The binder covered a largely acidic surface of its target, a stress-response A/B barrel domain-containing protein from Burkholderiaceae. The site joined a proline-bearing loop to a nearby helix carrying aspartate and glutamate side chains. All structures and binding effects described here were computed and still await experimental testing.

Target sequence: MIPSKGPVRHIVLCRFRSEVAAPSRLAFFEQIRRLAEIPEIAFTNFQCGPNISPEGYGLDLADGFMMDFDSRDECFIYLAHPTHRAIVARLIEALEGGVHGLLVFDITLDSHEKPERKTRPVLHQHGNARSSRTAQPHD

Starting minibinder, 82 residues: SKKLKKVIEKIKKGEYTDEELRKILSKAGEPEKRFIKKAVLFFRSLKAGKSEERLKSYLKKMQELAKEIGLSKKEFDEYVFN

The predicted pose of the binder on its target:
């Protein structure tokens, strides 16, 4: 399947070596955040931080960051940018197992019903609730 | 004339340094900053002969951001196409 040309959320999870302290981890993420100061790097909604889930399903990926791009092409411009590549090279040296301590996961940002659009999609979903009417909004 | 119009004109002509543009961006509000960045992508891609699909994508986003920053369609056309 070829990914959509539309908006994407780029998610990066990191397994740092145990001796890398939290301030150093945050310093890497701040360097990534500041890439938005570069004119051709156009991500929005940057967030970063430790995994706070109590569930224990993190696979030791204890920190991460994410940002949104309006298209795959814009994400590629960021990925290929020399300043980004330099930061990532240093980041990888801080990870447990190098590149194997990095999980990258891109998702499309599909159109979701906006808060003020309450009437529109219900009709279509009711027609076929096949796997189960289970998630049917039911009105 | 408006400050944004002059910025876009520089971007269209390629008459700026990266340092100058970063300084401009650091002073802009968020919708305006996003618009300026998209303009950079659009005009650089146009000069580089990138695909029509890519150019249309940037242009569509610029039109959306123009509404957020309060540019009329006439102003947008003047800034971008003239």
């Amino acid at each position: 399947m070829i990914p959509s040309k539309g908006p994407v959320r780029h998610i990066v999870l990191c397994r740092f070596r145990s001796e890398v302290a939290a301030p150093s981890r945050l310093a890497f993420f701040e360097q990534i955040r500041r890439l938005a100061e570069i004119p051709e790097i156009a991500f929005t909604n940057f967030q970063c931080g430790p995994n706070i889930s109590p569930e224990g399903y993190g696979l030791d990926l204890a920190d991460g960051f994410m940002m949104d791009f309006d298209s795959r092409d814009e994400c590629f411009i960021y990925l290929a940018h020399p300043t980004h590549r330099a930061i990532v090279a240093r980041l990888i040296e801080a990870l447990e197992g190098g590149v194997h301590g990095l999980l990258v996961f891109d998702i499309t940002l599909d159109s979701h019903e906006k808060p003020e659009r309450k009437t529109r999609p219900v009709l279509h979903q009711h027609g076929n609730a096949r796997s189960s009417r289970t998630a049917q909004p039911h009105d | 004339s408006k400050k944004l119009k002059k910025v876009i004109e520089k971007i269209k002509k390629g008459e700026y340094t990266d340092e100058e543009l970063r300084k401009i961006l650091s002073k802009a509000g968020e919708p305006e900053k996003r618009f300026i960045k998209k303009a950079v992508l659009f005009f650089r891609s146009l000069k580089a002969g990138k695909s029509e699909e890519r150019l249309k994508s940037y242009l569509k986003k610029m039109q959306e951001l123009a509404k957020e920053i309060g540019l009329s369609k006439k102003e947008f056309d003047e800034y971008v196409f003239n």

In the starting model, L21, R22 and L25 of binder helix 2 gathered around the target's P39. From helix 3, K37 hydrogen-bonded to the target's loop backbone, K38 paired with its D70 and E74, and R44 with its E40. From helix 4, R54 and K61 formed salt bridges with the target's D73 and D70. Each candidate made replacements in the binder and was compared with the running best, initially this design.

## Candidate 1: L21S/Y58R

Predicted engagement of the target by the L21S/Y58R variant waned sharply. L21 had rested on the target's P39 and Y58 on its E74, but the variant had no reliable pose. Arginine might seem suited to an acidic surface, yet both replacements sacrificed packing surface, and either could have been responsible.

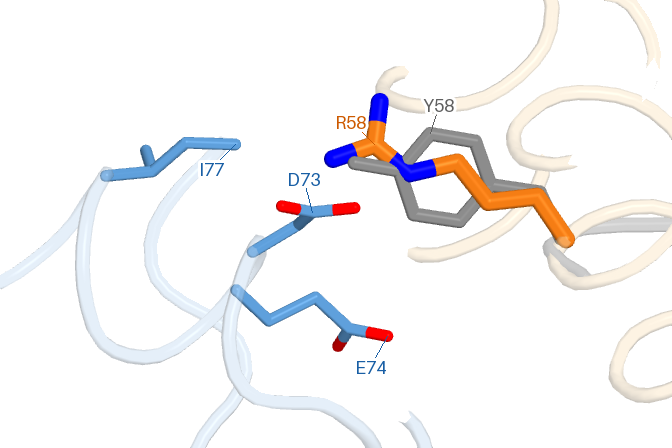
Y58R overlaid on the earlier pose near target D73, E74 and I77, with the old side chain gray, the new one orange and target residues blue. Only one of the repeated predictions is pictured each time, with dashes for its possible hydrogen bonds; some don't hold up in repeat predictions, and the text doesn't count them.

## Candidate 2: L21M/L41A/K61Y

The computed binding outlook for L21M/L41A/K61Y was strongly negative, and no convincing complex emerged. Methionine kept position 21 hydrophobic, but alanine removed most of the side chain that had lain against the target's E40 and E74. Tyrosine also lacked the charge for K61's salt bridge to target D70.

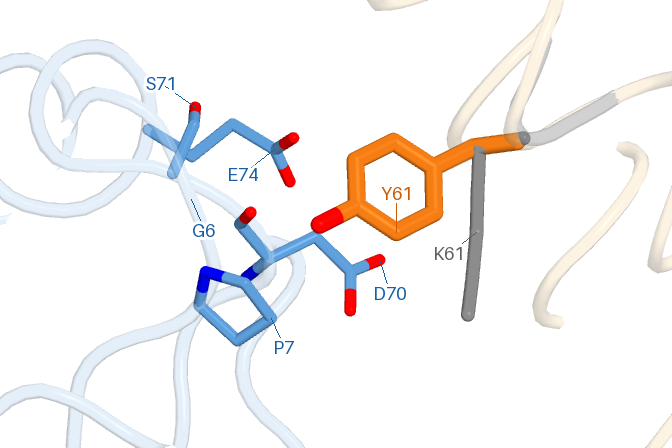
K61Y overlaid on the earlier pose near target D70, S71 and E74.

## Candidate 3: R34E/K56Q

The R34E/K56Q change was predicted to hurt binding. R34 had packed on the target's T44. In a shifted pose, glutamate paired with target R117 but also approached target D70, where repulsion plausibly outweighed the gain. Position 56 had no lasting contact in either form.

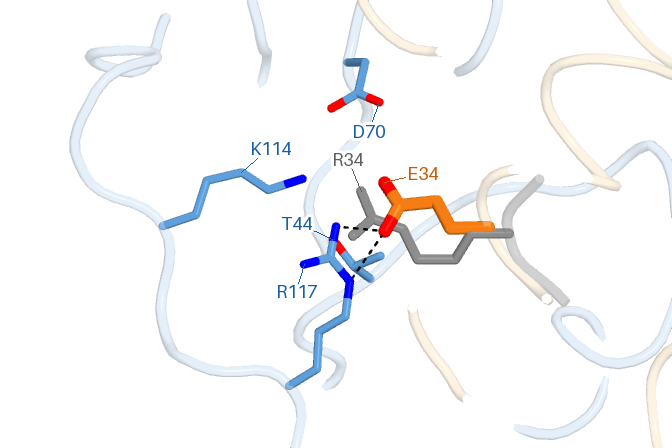
R34E with target T44, D70 and R117.

## Candidate 4: L25W/R54K/S57L

Modelled engagement by L25W/R54K/S57L weakened. Tryptophan reached the target's I38 as well as P39, lysine preserved the salt bridge to its D73, and leucine grazed its K5 and S71. The binder shifted and made further contacts, so the decline had no obvious explanation at the interface.

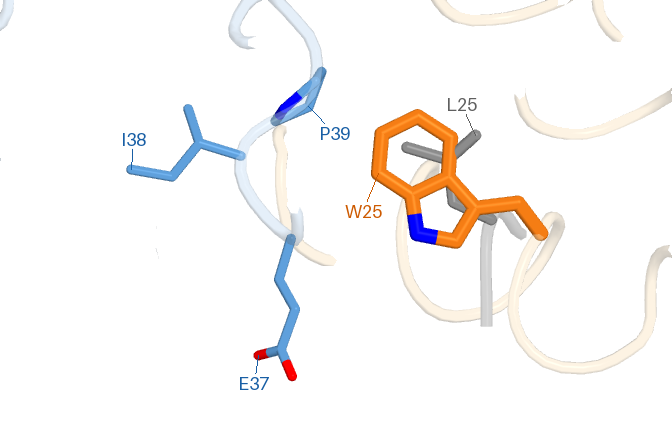
L25W near target I38 and P39, with the old binder overlaid on the new pose.

## Candidate 5: R22Y/Y58F

For R22Y/Y58F, the predicted outlook was negative. R22 had leaned on the target's P39 and Y58 on its E74, but the variant could not be placed reliably. A rigid ring at 22 may have fitted poorly, or the hydroxyl at 58 may have mattered beside the target's acids.

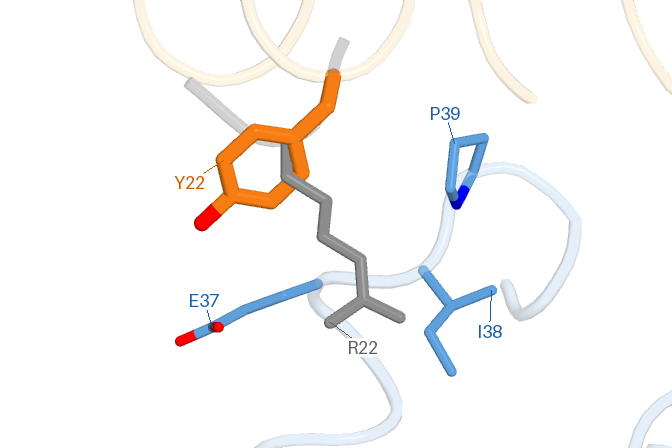
R22Y with target E37, I38 and P39.

## Candidate 6: R34F

The R34F change helped predicted binding and became the running best. Where arginine had packed on the target's T44, phenylalanine covered both A42 and T44. The pose adjusted, and binder K37 gained a hydrogen bond to the backbone of target I38. The methyl groups of alanine and threonine apparently suited a nonpolar ring better than either charge tried here.

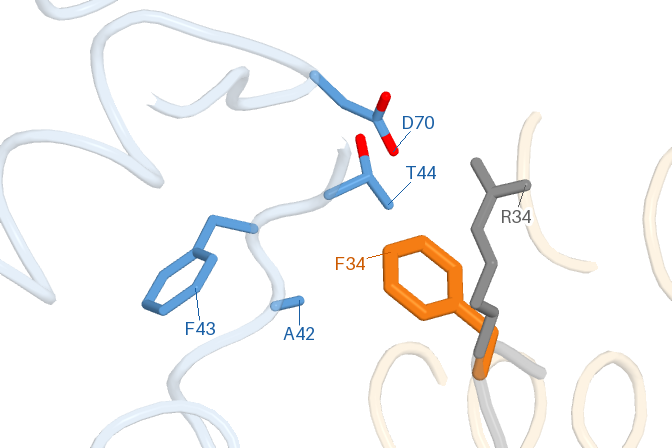
R34F with target A42, F43, T44 and D70.

## Candidate 7: R22I/Q63E

Computed engagement intensified with R22I/Q63E, and both replacements were carried forward. Isoleucine packed on the target's P39, as arginine had, while position 63 stayed clear of the target. A compact hydrocarbon may have matched the proline ring better, although its effect was not separated from that of Q63E.

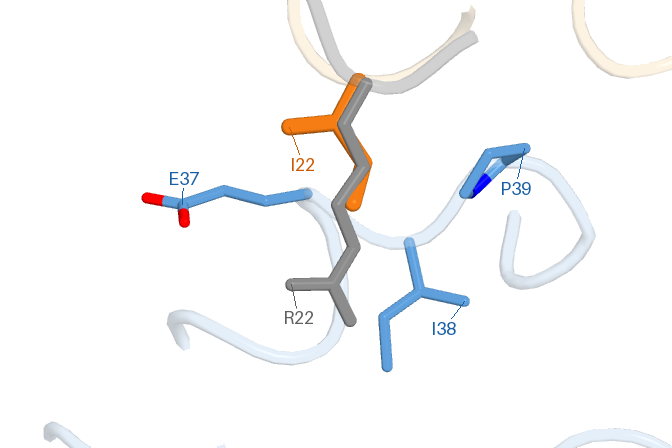
R22I with target E37, I38 and P39.

## Candidate 8: L25M

The modelled outlook for L25M was unfavorable. Methionine kept leucine's contact with the target's P39, which binder D18 now also touched, while binder E68 lost a salt bridge to target R117. These small rearrangements left the cause uncertain.

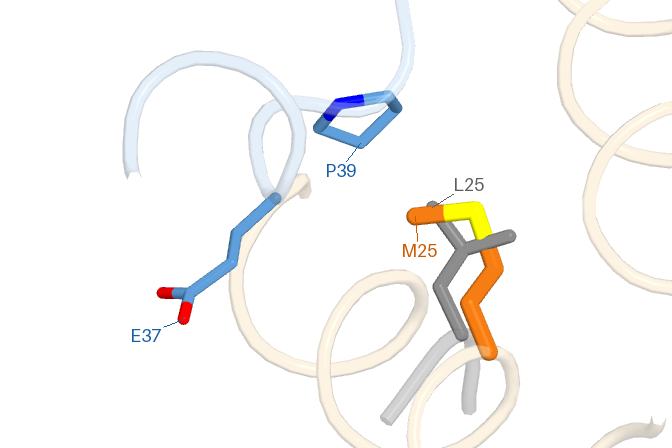
L25M near target E37 and P39, with the old binder overlaid on the new pose.

## Candidate 9: R54I/K56E/S57G

The R54I/K56E/S57G change was expected to help binding, and this candidate became the running best. Isoleucine took over arginine's packing on the target's D73, while positions 56 and 57 made no steady contact. As the binder shifted, its V40 settled on target P39 and E40, and its K50 on D73, while F34 and E68 let go of target R117. The benefit may have come from this reseating, which no single replacement could claim.

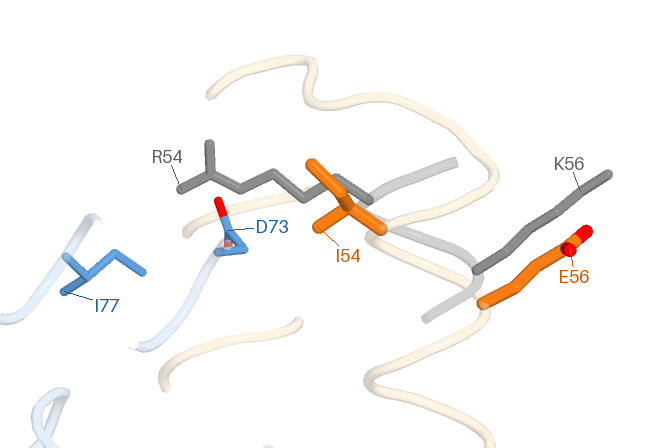
R54I and K56E with target D73 and I77.

## Candidate 10: L21V/K38L/K50M

Predicted engagement by L21V/K38L/K50M waned. Valine still touched the target's P39, but the binder adopted a different pose. K38 had paired with target D70 and E74, and K50 with D73. Their uncharged successors moved to target F76/I77 and P82/R85, respectively, suggesting that the lysines had helped position the binder over the acids.

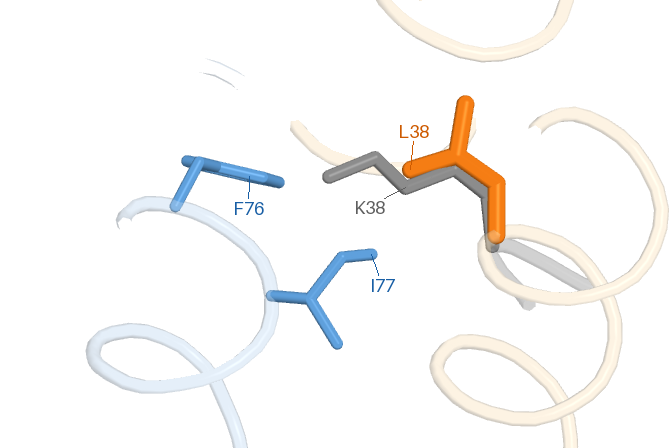
K38L near target F76 and I77, with the old binder overlaid on the new pose.

## Candidate 11: I22R/L25W/I54R

The computed outlook for I22R/L25W/I54R was very poor, with no dependable pose. The variant surrendered the isoleucines that had packed on the target's P39 and D73, and again placed tryptophan beside the proline. Crowding was plausible, but could not be distinguished from the effect of restoring the arginines.

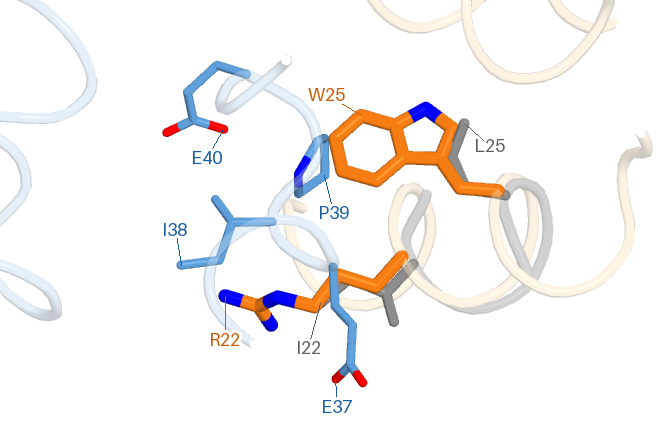
L25W and I22R overlaid on the earlier pose near target I38, P39 and E40.

## Candidate 12: R44K/S45H/E64F

The R44K/S45H/E64F change hurt predicted binding badly. Lysine kept the salt bridge to the target's E40, histidine hydrogen-bonded to its D73, which serine had only brushed, and position 64 remained without a steady partner. However, the pose shifted, and binder V40 and K50 lost their packing on the target. The new hydrogen bond may have come at the expense of the wider fit.

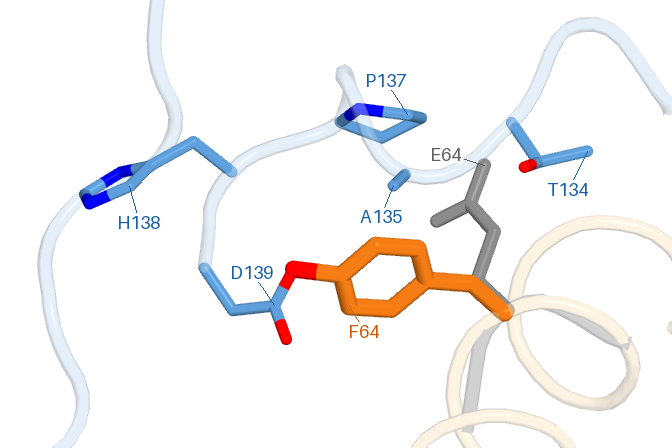
E64F near target P137, H138 and D139, with the old binder overlaid on the new pose.

## Candidate 13: L25I/L41I

Modelled engagement by L25I/L41I fell steeply. Both isoleucines kept the leucines' partners, target P39 for position 25 and E40 and E74 for position 41, which also reached I77. The binder shifted and its K50 stopped packing on target D73. Branching nearer the backbone may have disturbed the helices' fit despite unchanged hydrophobic character.

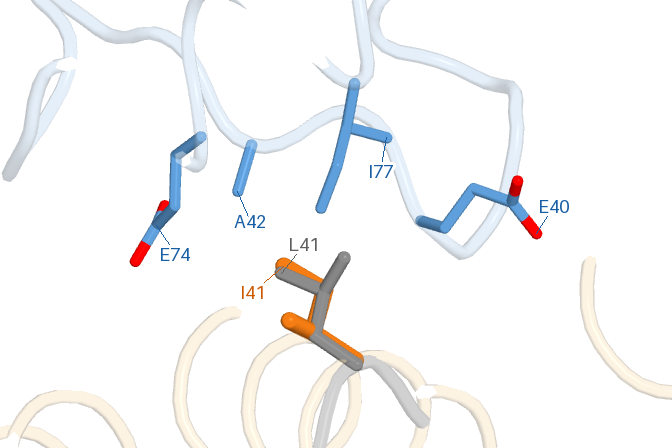
L41I near target E40, E74 and I77, with the old binder overlaid on the new pose.

## Candidate 14: K37E/E68K

For K37E/E68K, the predicted outlook was strongly negative, and no credible pose was found. Binder K37 had hydrogen-bonded to the backbone of the target's A36, I38 and I41 and packed on A42, whereas E68 had no steady contact by this stage. Glutamate cannot donate hydrogen bonds to backbone carbonyls, making K37E the likelier cause.

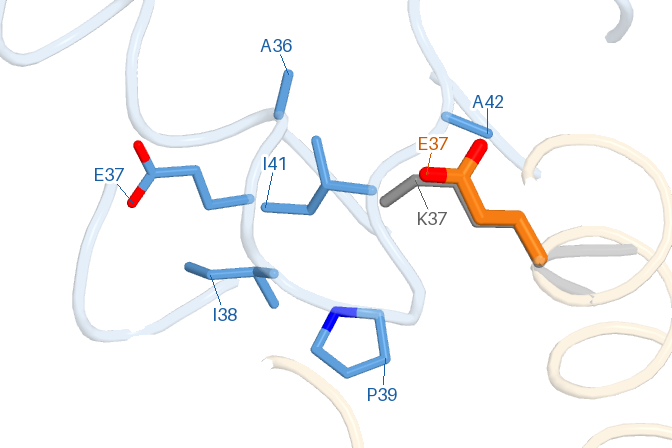
K37E overlaid on the earlier pose near target A36, I38, I41 and A42.

## Candidate 15: R44K

The R44K change was about neutral for predicted binding and was not retained. Either base could pair with the target's E40. As the pose shifted, binder L41 gained target I77, while binder V40 left P39 and E53 lost its packing on target K5. This result pointed to S45H or E64F, alone or in combination, as the trouble in candidate 12.

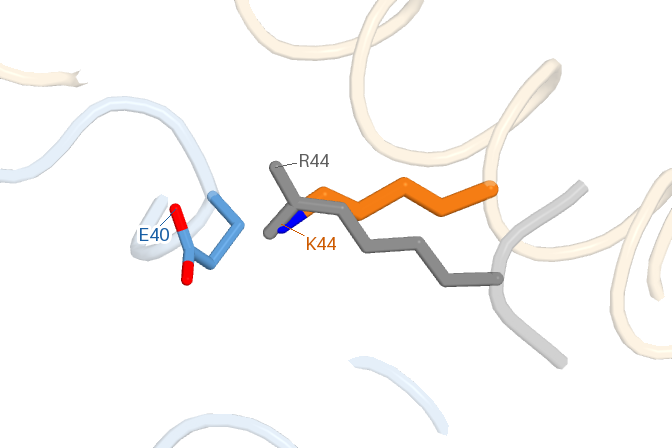
R44K with target E40.

## Candidate 16: S45E/E68Y

Computed engagement by S45E/E68Y declined. Glutamate packed on the target's D73 and I77, but brought a like charge close to that aspartate, which serine had merely skimmed. Position 68 remained unengaged. Binder L41 and R44 gained target I77 while K50 lost its packing on D73, a shift consistent with repulsion.

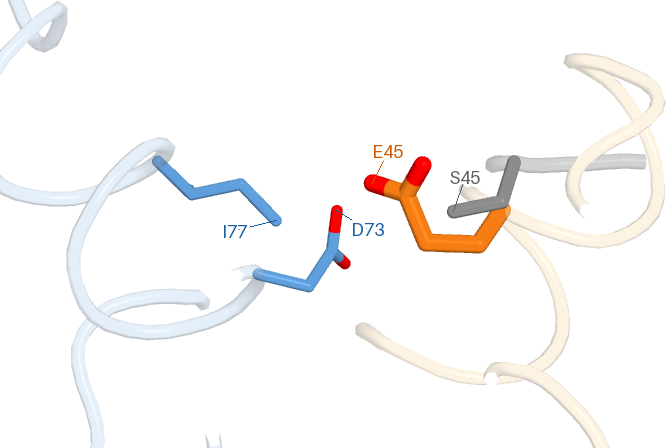
S45E with target D73 and I77.

## Candidate 17: L25S/K38T

The modelled outlook for L25S/K38T was decidedly negative, and the binder found no trustworthy placement. Serine offered little nonpolar surface to the target's P39, and threonine could not reproduce K38's salt bridges with target D70 and E74. Either loss could have been decisive.

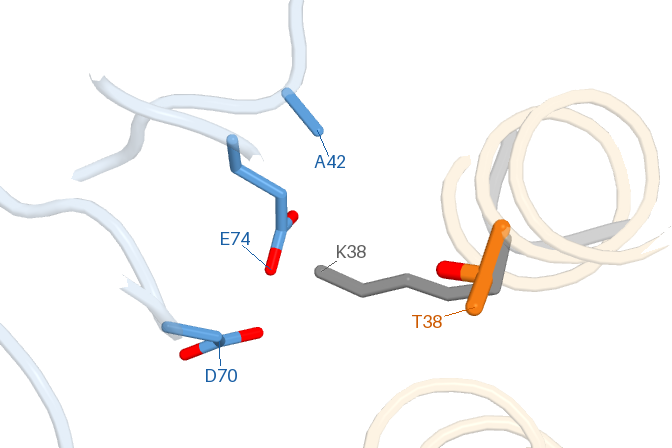
K38T overlaid on the earlier pose near target A42, D70 and E74.

## Candidate 18: K37A/K38W/R44H

The K37A/K38W/R44H change was predicted to hurt binding severely and left the pose unresolved. It removed the lysine that held the target's loop backbone and the lysine that bridged its D70 and E74. It also set a shorter, mostly neutral side chain opposite target E40. The individual costs could not be separated.

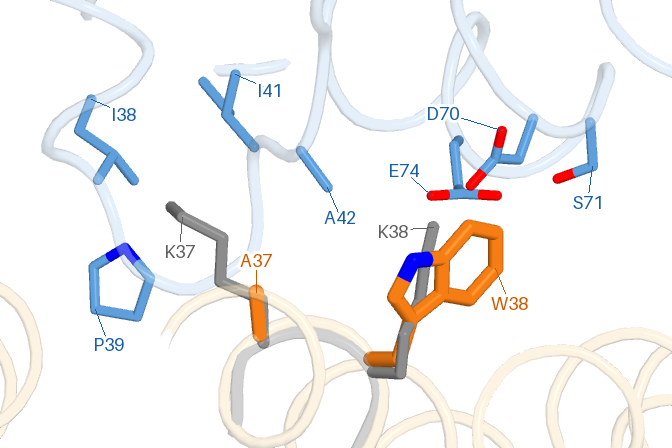
K37A and K38W overlaid on the earlier pose near target I38, I41, D70 and E74.

## Candidate 19: L25M/R44K/K47A

Predicted engagement by L25M/R44K/K47A intensified, making it the running best. Methionine still packed on the target's P39, lysine still paired with its E40, and position 47 had no steady contact. In the shifted pose, binder K37 gained P39 as V40 left it. L25M alone had been unfavorable in an earlier background and R44K alone neutral, so the gain may have reflected K47A, the combination or the changed background.

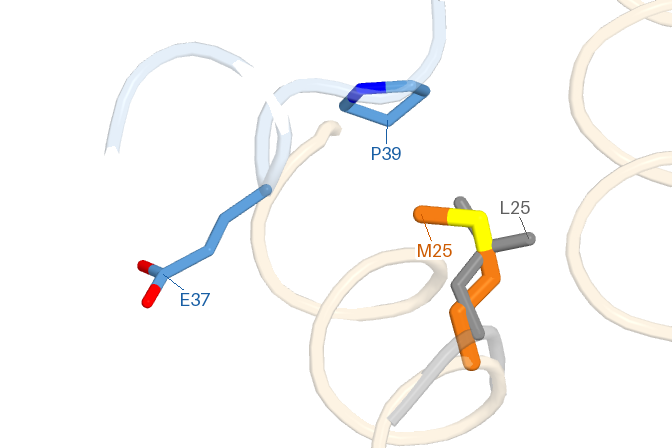
L25M with target E37 and P39.

## What the predictions favored

Candidate 19 was the best design overall, with a confidently modelled interface and far better predicted binding than the start. It carried R22I/L25M/R34F/R44K/K47A/R54I/K56E/S57G/Q63E.

Final sequence: SKKLKKVIEKIKKGEYTDEELIKIMSKAGEPEKFFIKKAVLFFKSLAAGKSEEILEGYLKKMEELAKEIGLSKKEFDEYVFN

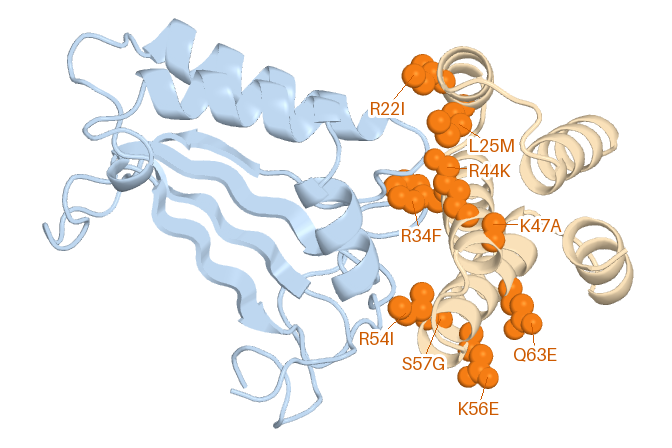
The final complex, with the target pale blue, the binder pale orange and side chains that differ from the start as orange spheres.

Along the target's loop, the predictions favored moderately sized hydrophobic side chains at binder positions 21, 22 and 25 around P39, and phenylalanine at 34 over A42 and T44. Binder K37 supplied hydrogen bonds to the loop's backbone.

Against the target's acids, they favored positive charge at binder positions 38 for D70 and E74, 44 for E40 and 50 for D73, with either lysine or arginine serving at 44. Packing came from binder L41 on target E40 and E74, I54 on D73, K61 on D70, and Y58 on D73 and E74, with the tyrosine also hydrogen-bonding to D73. Binder E53 paired with target K5.

The models disfavored glutamate at binder positions 34 and 45, loss of K37 or K38, tryptophan or serine at 25, and replacement of L41 or Y58, although all of these came in combined replacements. Extra contacts alone did not ensure better predicted binding, particularly when the binder shifted and gave up existing ones.